The target is a YchJ-like middle NTF2-like domain-containing protein from Gammaproteobacteria, possibly shown as just one domain: MSLCVCDSKKDYSLCCEPLLTGLAKAKTVRQLVRSRYAAYAIGGQAKYLLQTWHPSTASNIKAAELNTSSYSWDSLEIVGHQQKGDFGRVEFIAKYKDAEGAEYTHHEISLLQRVKGLWYYLNGQVLNQDS

The starting binder is a nanobody (VHH) of 119 residues: EVQLVESGGGLVQPGGSLRLSCAASGRSISRFDVGWFRQAPGQEREFVALIARSGSTTDYSDSAKGRFTISRDNAKNTVYLQMNSLKPEDTGVYFCAARVSPMKISDYWGQGTQVTVSS

The site is rich in aromatic residues. At the start, the binder's CDR3 lies against target Y40, W53, Y71, W73, F92, Y96 and H106, while CDR1 and CDR2 reach target loops bearing S70, Y71, E100 and D130. Numbering is sequential along each chain and follows no antibody scheme. All structures and effects on binding here are computed predictions, not laboratory measurements. Each design is made from the running best, initially the starting binder, and compared with it.

Q: Tell me plainly whether D59S in CDR2 helps or harms predicted binding.

A: Neither, really. Aspartate and serine both only graze target T68, so the charge seems to matter little here. Binder A52 gains a contact with target Y71, but the mutation is not kept.

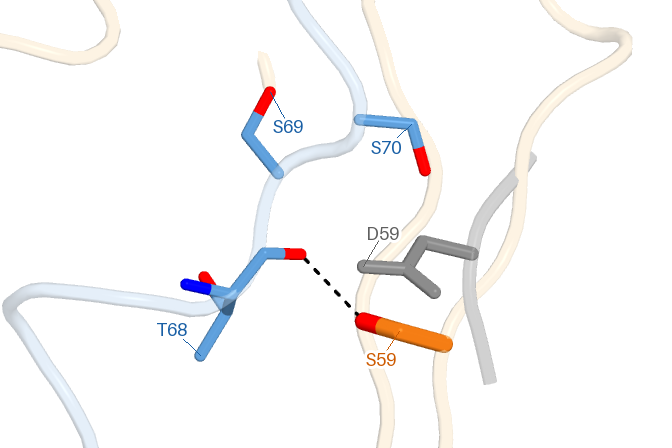
D59S is shown near target T68, S69 and S70, with the old side chain gray, the new one orange and target residues blue. Throughout, dashed lines are the polar contacts of just the one model drawn; some don't hold up in repeat predictions, and the text doesn't count them.

Q: How is the computed favourability of binding affected by P102A in CDR3?

A: It is essentially unaffected, and proline stays. Alanine rests against the same target rings, Y71, W73 and Y96, while its backbone and binder S101 gain hydrogen bonds to Y96. A small nonpolar side chain appears sufficient, with or without proline's rigidity.

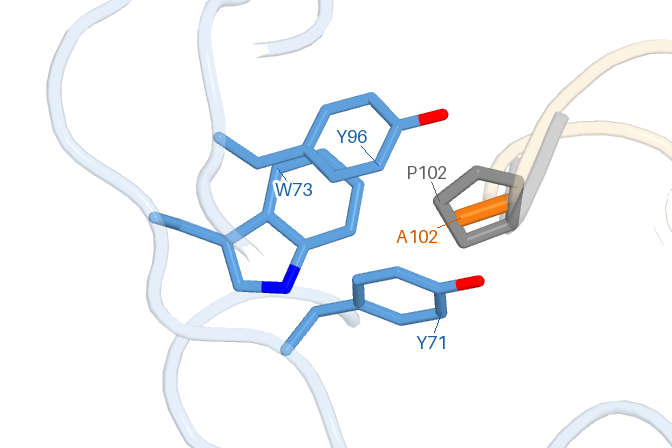
P102A is shown with target Y71, W73 and Y96.

Q: Does D33N in CDR1 improve complementarity at the modelled interface?

A: No, predicted binding worsens. Aspartate lies against target Y71 and hydrogen-bonds to it, whereas asparagine hardly meets it. The two are similar in size, so the likely difference is that a charged carboxylate is the stronger acceptor for a tyrosine hydroxyl. New contacts from binder S56 and V100 to target E100 and V126, respectively, do not compensate, and D33 stays.

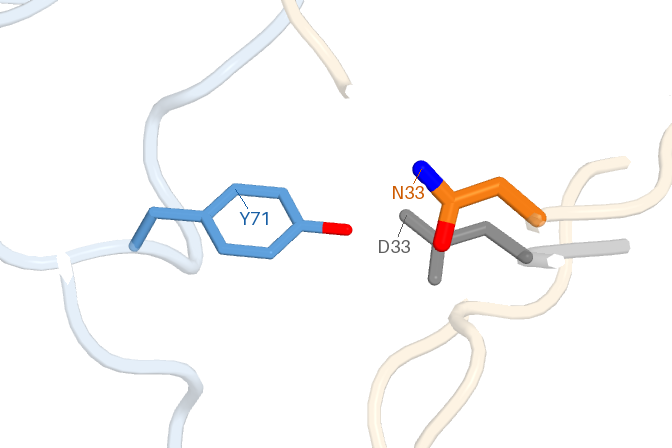
D33N is shown beside target Y71.

Q: Is V100A in CDR3 expected to help or harm binding?

A: Neither, really. Valine and alanine both make only glancing contact with target Q129, so trimming the side chain probably removes little from the interface. The running best keeps valine.

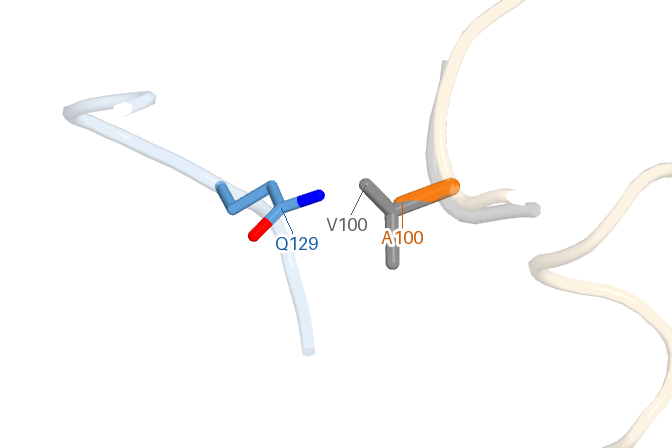
V100A is shown beside target Q129.

Q: What does T57H in CDR2 do to the predicted favourability of binding?

A: It leaves it about the same. Histidine preserves threonine's contact with target S70 and also reaches target A99. The extra contact with this loop surface brings no evident benefit, and threonine stays.

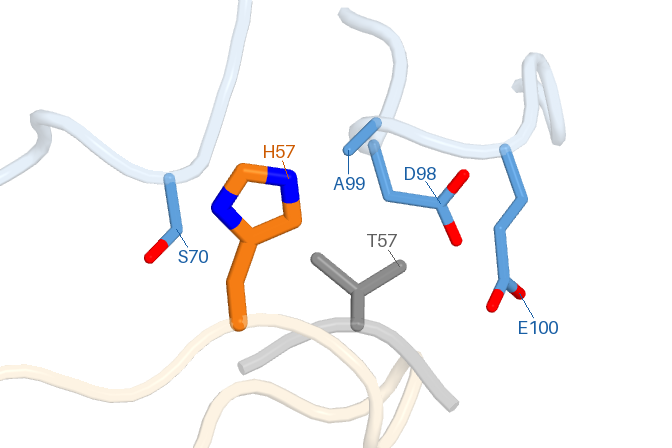
T57H is shown with target S70, D98, A99 and E100.

Q: Does R31K in CDR1 improve the modelled fit with the target?

A: No, predicted binding is about unchanged. Arginine forms a salt bridge with target D130, while lysine, though also positive, scarcely reaches it. This suggests that the bridge contributes little. The mutation is set aside.

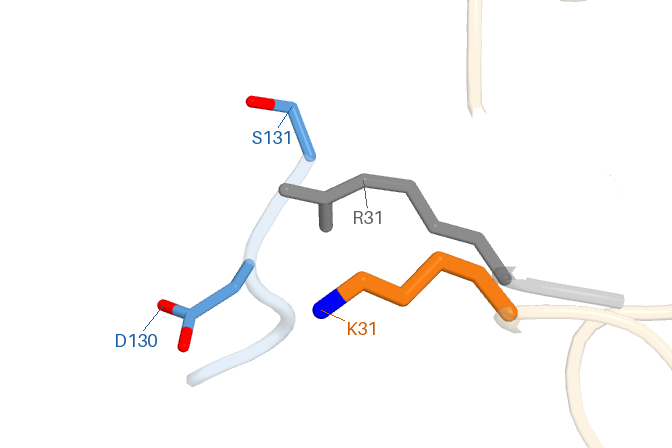
R31K is shown with target D130 and S131.

Q: Tell me plainly whether R31N helps or harms predicted binding.

A: Neither, so arginine stays. Asparagine gives up both the charge and the salt bridge, merely brushing target D130. Binder E44, S56 and V100 gain contacts with target K62, E100 and V126, respectively. These could mask a loss, but together with the lysine result, the simpler reading is that the bridge is dispensable.

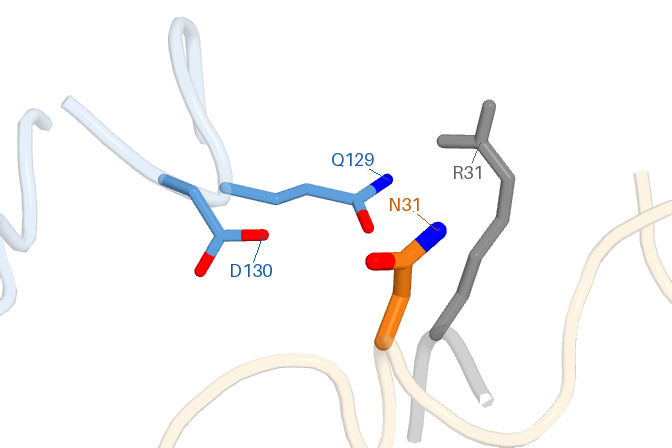
R31N is shown with target Q129 and D130.

Q: How is the computed favourability of binding affected by R99P in CDR3?

A: It goes down sharply. Arginine only skims target T68 and Y71, yet with proline the binder can no longer be placed reliably on the target. Such light contacts do not explain the drop. Proline restricts the backbone and removes an amide hydrogen, so it may distort the base of CDR3. R99 stays.

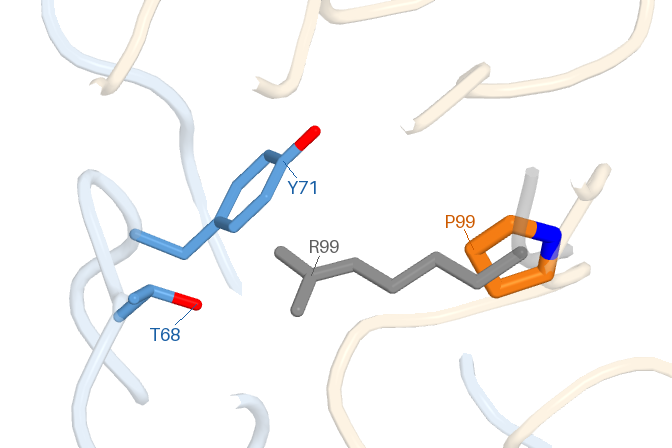
R99P is shown with target T68 and Y71.

Q: Does K104R in CDR3 improve complementarity at the modelled interface?

A: Yes, predicted binding improves. Lysine lies against target V126 and hydrogen-bonds to the backbone of target G124. Arginine keeps the V126 contact, adds one with target H106 and hydrogen-bonds to target Y121 instead. Its broad, flat guanidinium group plausibly covers these strands better. Elsewhere, binder S56 settles against target E100, and binder D59 gains a hydrogen bond to target S69. This design becomes the running best.

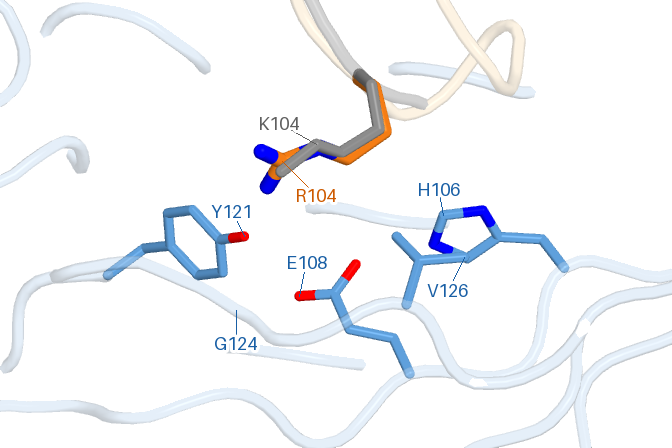
K104R is shown with target H106, E108, Y121, G124 and V126.

Q: Is R104Q expected to help or harm binding?

A: It harms predicted binding. Glutamine still meets target V126 but loses the contact with H106 and the hydrogen bond to Y121. It is both shorter than arginine and uncharged, so reach, charge or both may be responsible. R104 is retained.

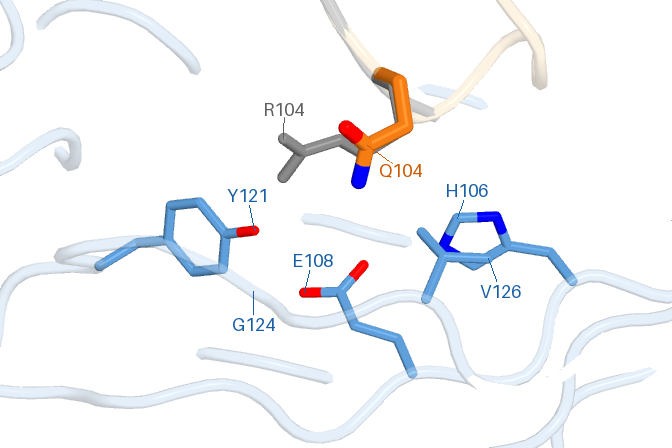
R104Q is shown with target H106, E108, Y121, G124 and V126.

Q: What does P102F in CDR3 do to the predicted favourability of binding?

A: It lowers it greatly. In the running best, proline nestles among target T68, Y71, W73 and Y96. With phenylalanine, no dependable bound arrangement emerges. Since alanine is tolerated here, excess bulk is a likelier cause than loss of the proline ring: an aromatic pocket need not have room for another aromatic. Proline stays.

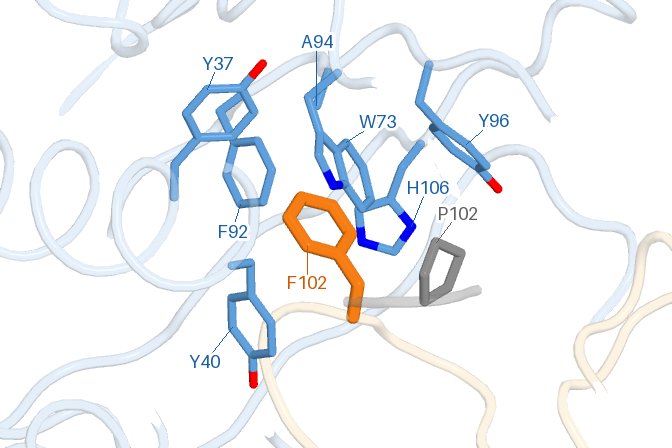
P102F is shown with target Y37, Y40, W73, F92, Y96 and H106.

Q: Does M103F in CDR3 improve the modelled fit with the target?

A: No, predicted binding worsens. Methionine fits among target Y37, Y40, W73, F92 and H106. Phenylalanine loses F92, although it keeps the others and gains a hydrogen bond from its backbone to Y40. A flexible chain can probably follow this pocket's shape where a rigid ring cannot. Methionine stays.

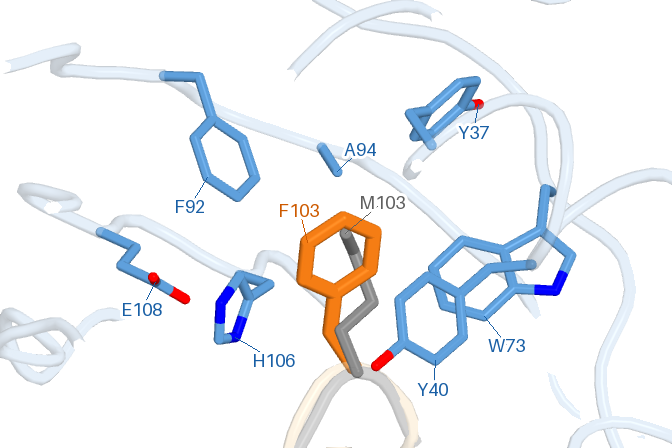
M103F is shown with target Y37, Y40, W73, F92 and H106.

Q: Tell me plainly whether S56Y in CDR2 helps or harms predicted binding.

A: Neither, really. Serine touches target E100 and hydrogen-bonds to it, while tyrosine keeps the contact without the bond. Either that bond is worth little or the larger surface makes up for it. The mutation is not carried forward.

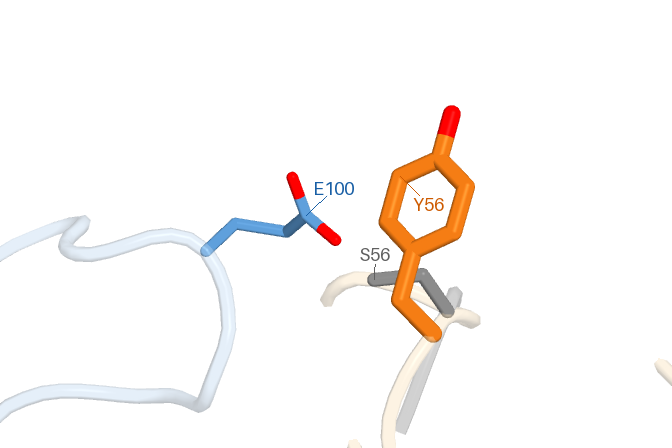
S56Y is shown beside target E100.

Q: How is the computed favourability of binding affected by S54R in CDR2?

A: It hardly moves. Serine's hydrogen bond to target D98 gives way to arginine's contacts with target A102 and Y104. The exchange appears to be roughly even, and the running best keeps serine.

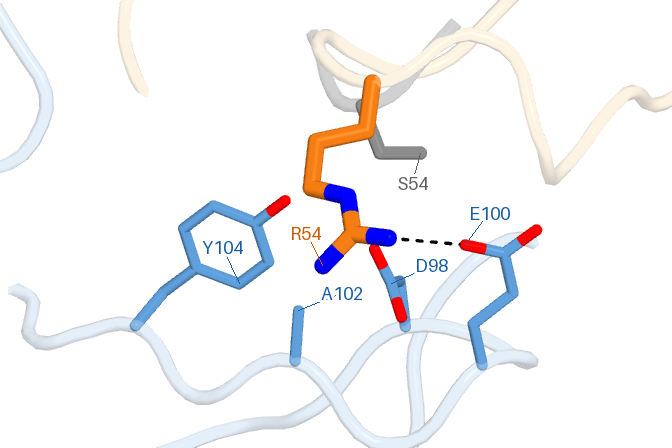
S54R is shown with target D98, E100, A102 and Y104.

Q: Does S101Y in CDR3 improve complementarity at the modelled interface?

A: No, predicted binding worsens. Serine sits against target H106 and hydrogen-bonds to it. Tyrosine keeps the contact but loses that bond, extending to target V126, N128 and S131 and hydrogen-bonding to S131. Meanwhile, binder D59 loses hydrogen bonds to target N67 and S69, and binder R99 loses its bond to the N67 backbone. The large ring may shift the binder away from that side of the site. Serine stays.

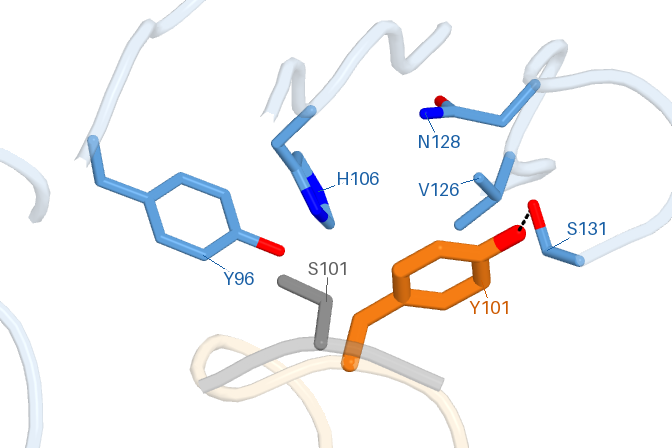
S101Y is shown with target Y96, H106, V126, N128 and S131.

Q: Is A52T in CDR2 expected to help or harm binding?

A: It helps predicted binding. Alanine scarcely reaches target Y71, whereas threonine rests against it, and neighbouring binder R53 gains a hydrogen bond to the same tyrosine. The slightly larger side chain probably fills a gap beside the ring. The gain comes despite the loss of hydrogen bonds from binder S56 to target E100 and from binder D59 to target S69. A52T joins K104R in the running best.

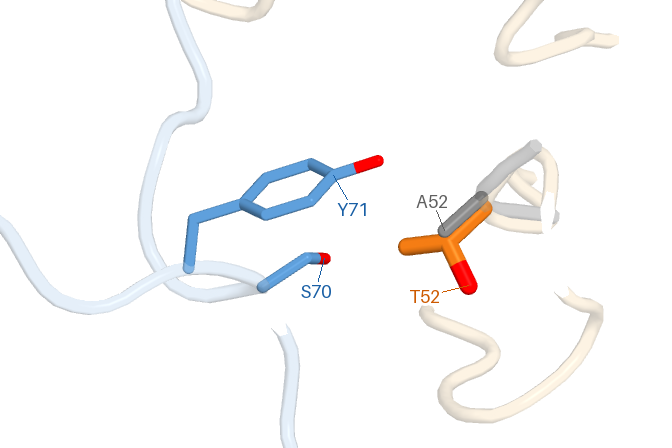
A52T is shown with target S70 and Y71.

Q: With binder T52 in place, what does S54R do to the predicted favourability of binding?

A: Again it leaves it about the same. This time arginine replaces serine's hydrogen bond to target D98 with salt bridges to target D98 and E100, and it touches target A102. The cost of stripping water from the charges and ordering a long side chain may cancel the attraction. Serine stays.

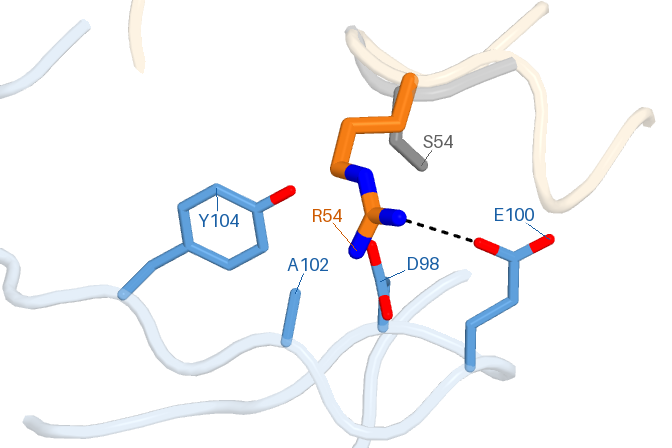
S54R is shown with target D98, E100, A102 and Y104.

Q: Does S54E improve the modelled fit with the target?

A: No, predicted binding worsens. Glutamate puts a negative charge close to target D98, where serine offers a hydrogen bond, and binder R53 loses its bond to target Y71. Because the larger arginine is tolerated, repulsion is a likelier cause than crowding. The mutation is not kept.

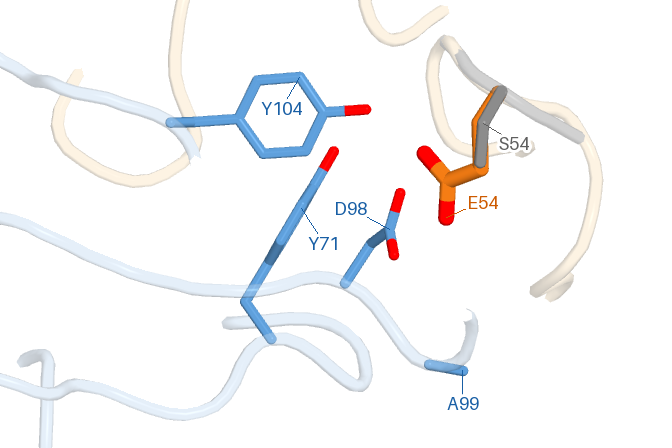
S54E is shown with target Y71, D98, A99 and Y104.

The best design overall carries A52T and K104R: EVQLVESGGGLVQPGGSLRLSCAASGRSISRFDVGWFRQAPGQEREFVALITRSGSTTDYSDSAKGRFTISRDNAKNTVYLQMNSLKPEDTGVYFCAARVSPMRISDYWGQGTQVTVSS

It is predicted to bind far better than the starting nanobody, although confidence in its modelled interface is only moderate.

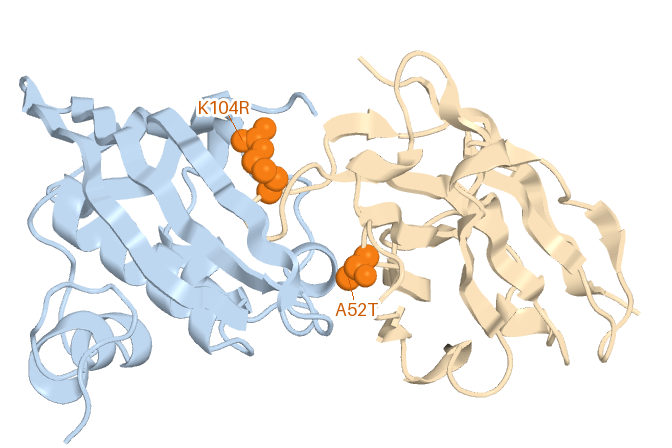
The final complex is shown with the target pale blue, the binder pale orange and the side chains changed by A52T and K104R as orange spheres.

Against this target, the predictions favour a CDR3 closely matched in size to the aromatic pocket. That means a small hydrogen-bonding residue at binder position 101, compact proline or alanine at 102, and flexible methionine at 103. Arginine is preferred at 104, lying against target H106 and V126. In the final model it hydrogen-bonds to the target G124 backbone instead of Y121, so its packing looks more consistent than its choice of partner. Binder I105 meets target W53 and I61, and framework residues meet target K62, A64 and E65, but these positions are untested.

The predictions also favour surrounding target Y71, with aspartate at binder position 33 as a hydrogen-bond partner, threonine at 52 against the ring, and R53 bonding alongside. Binder positions 31, 56, 57, 59 and 100 tolerate the substitutions tried, and 54 accepts serine or arginine. Extra contacts or salt bridges at this rim bring no clear predicted gain.

The changes to avoid, on these predictions, are bulky aromatics at binder positions 101 to 103, proline at 99, neutral amides in place of D33 or R104, and a negative charge at 54 facing target D98.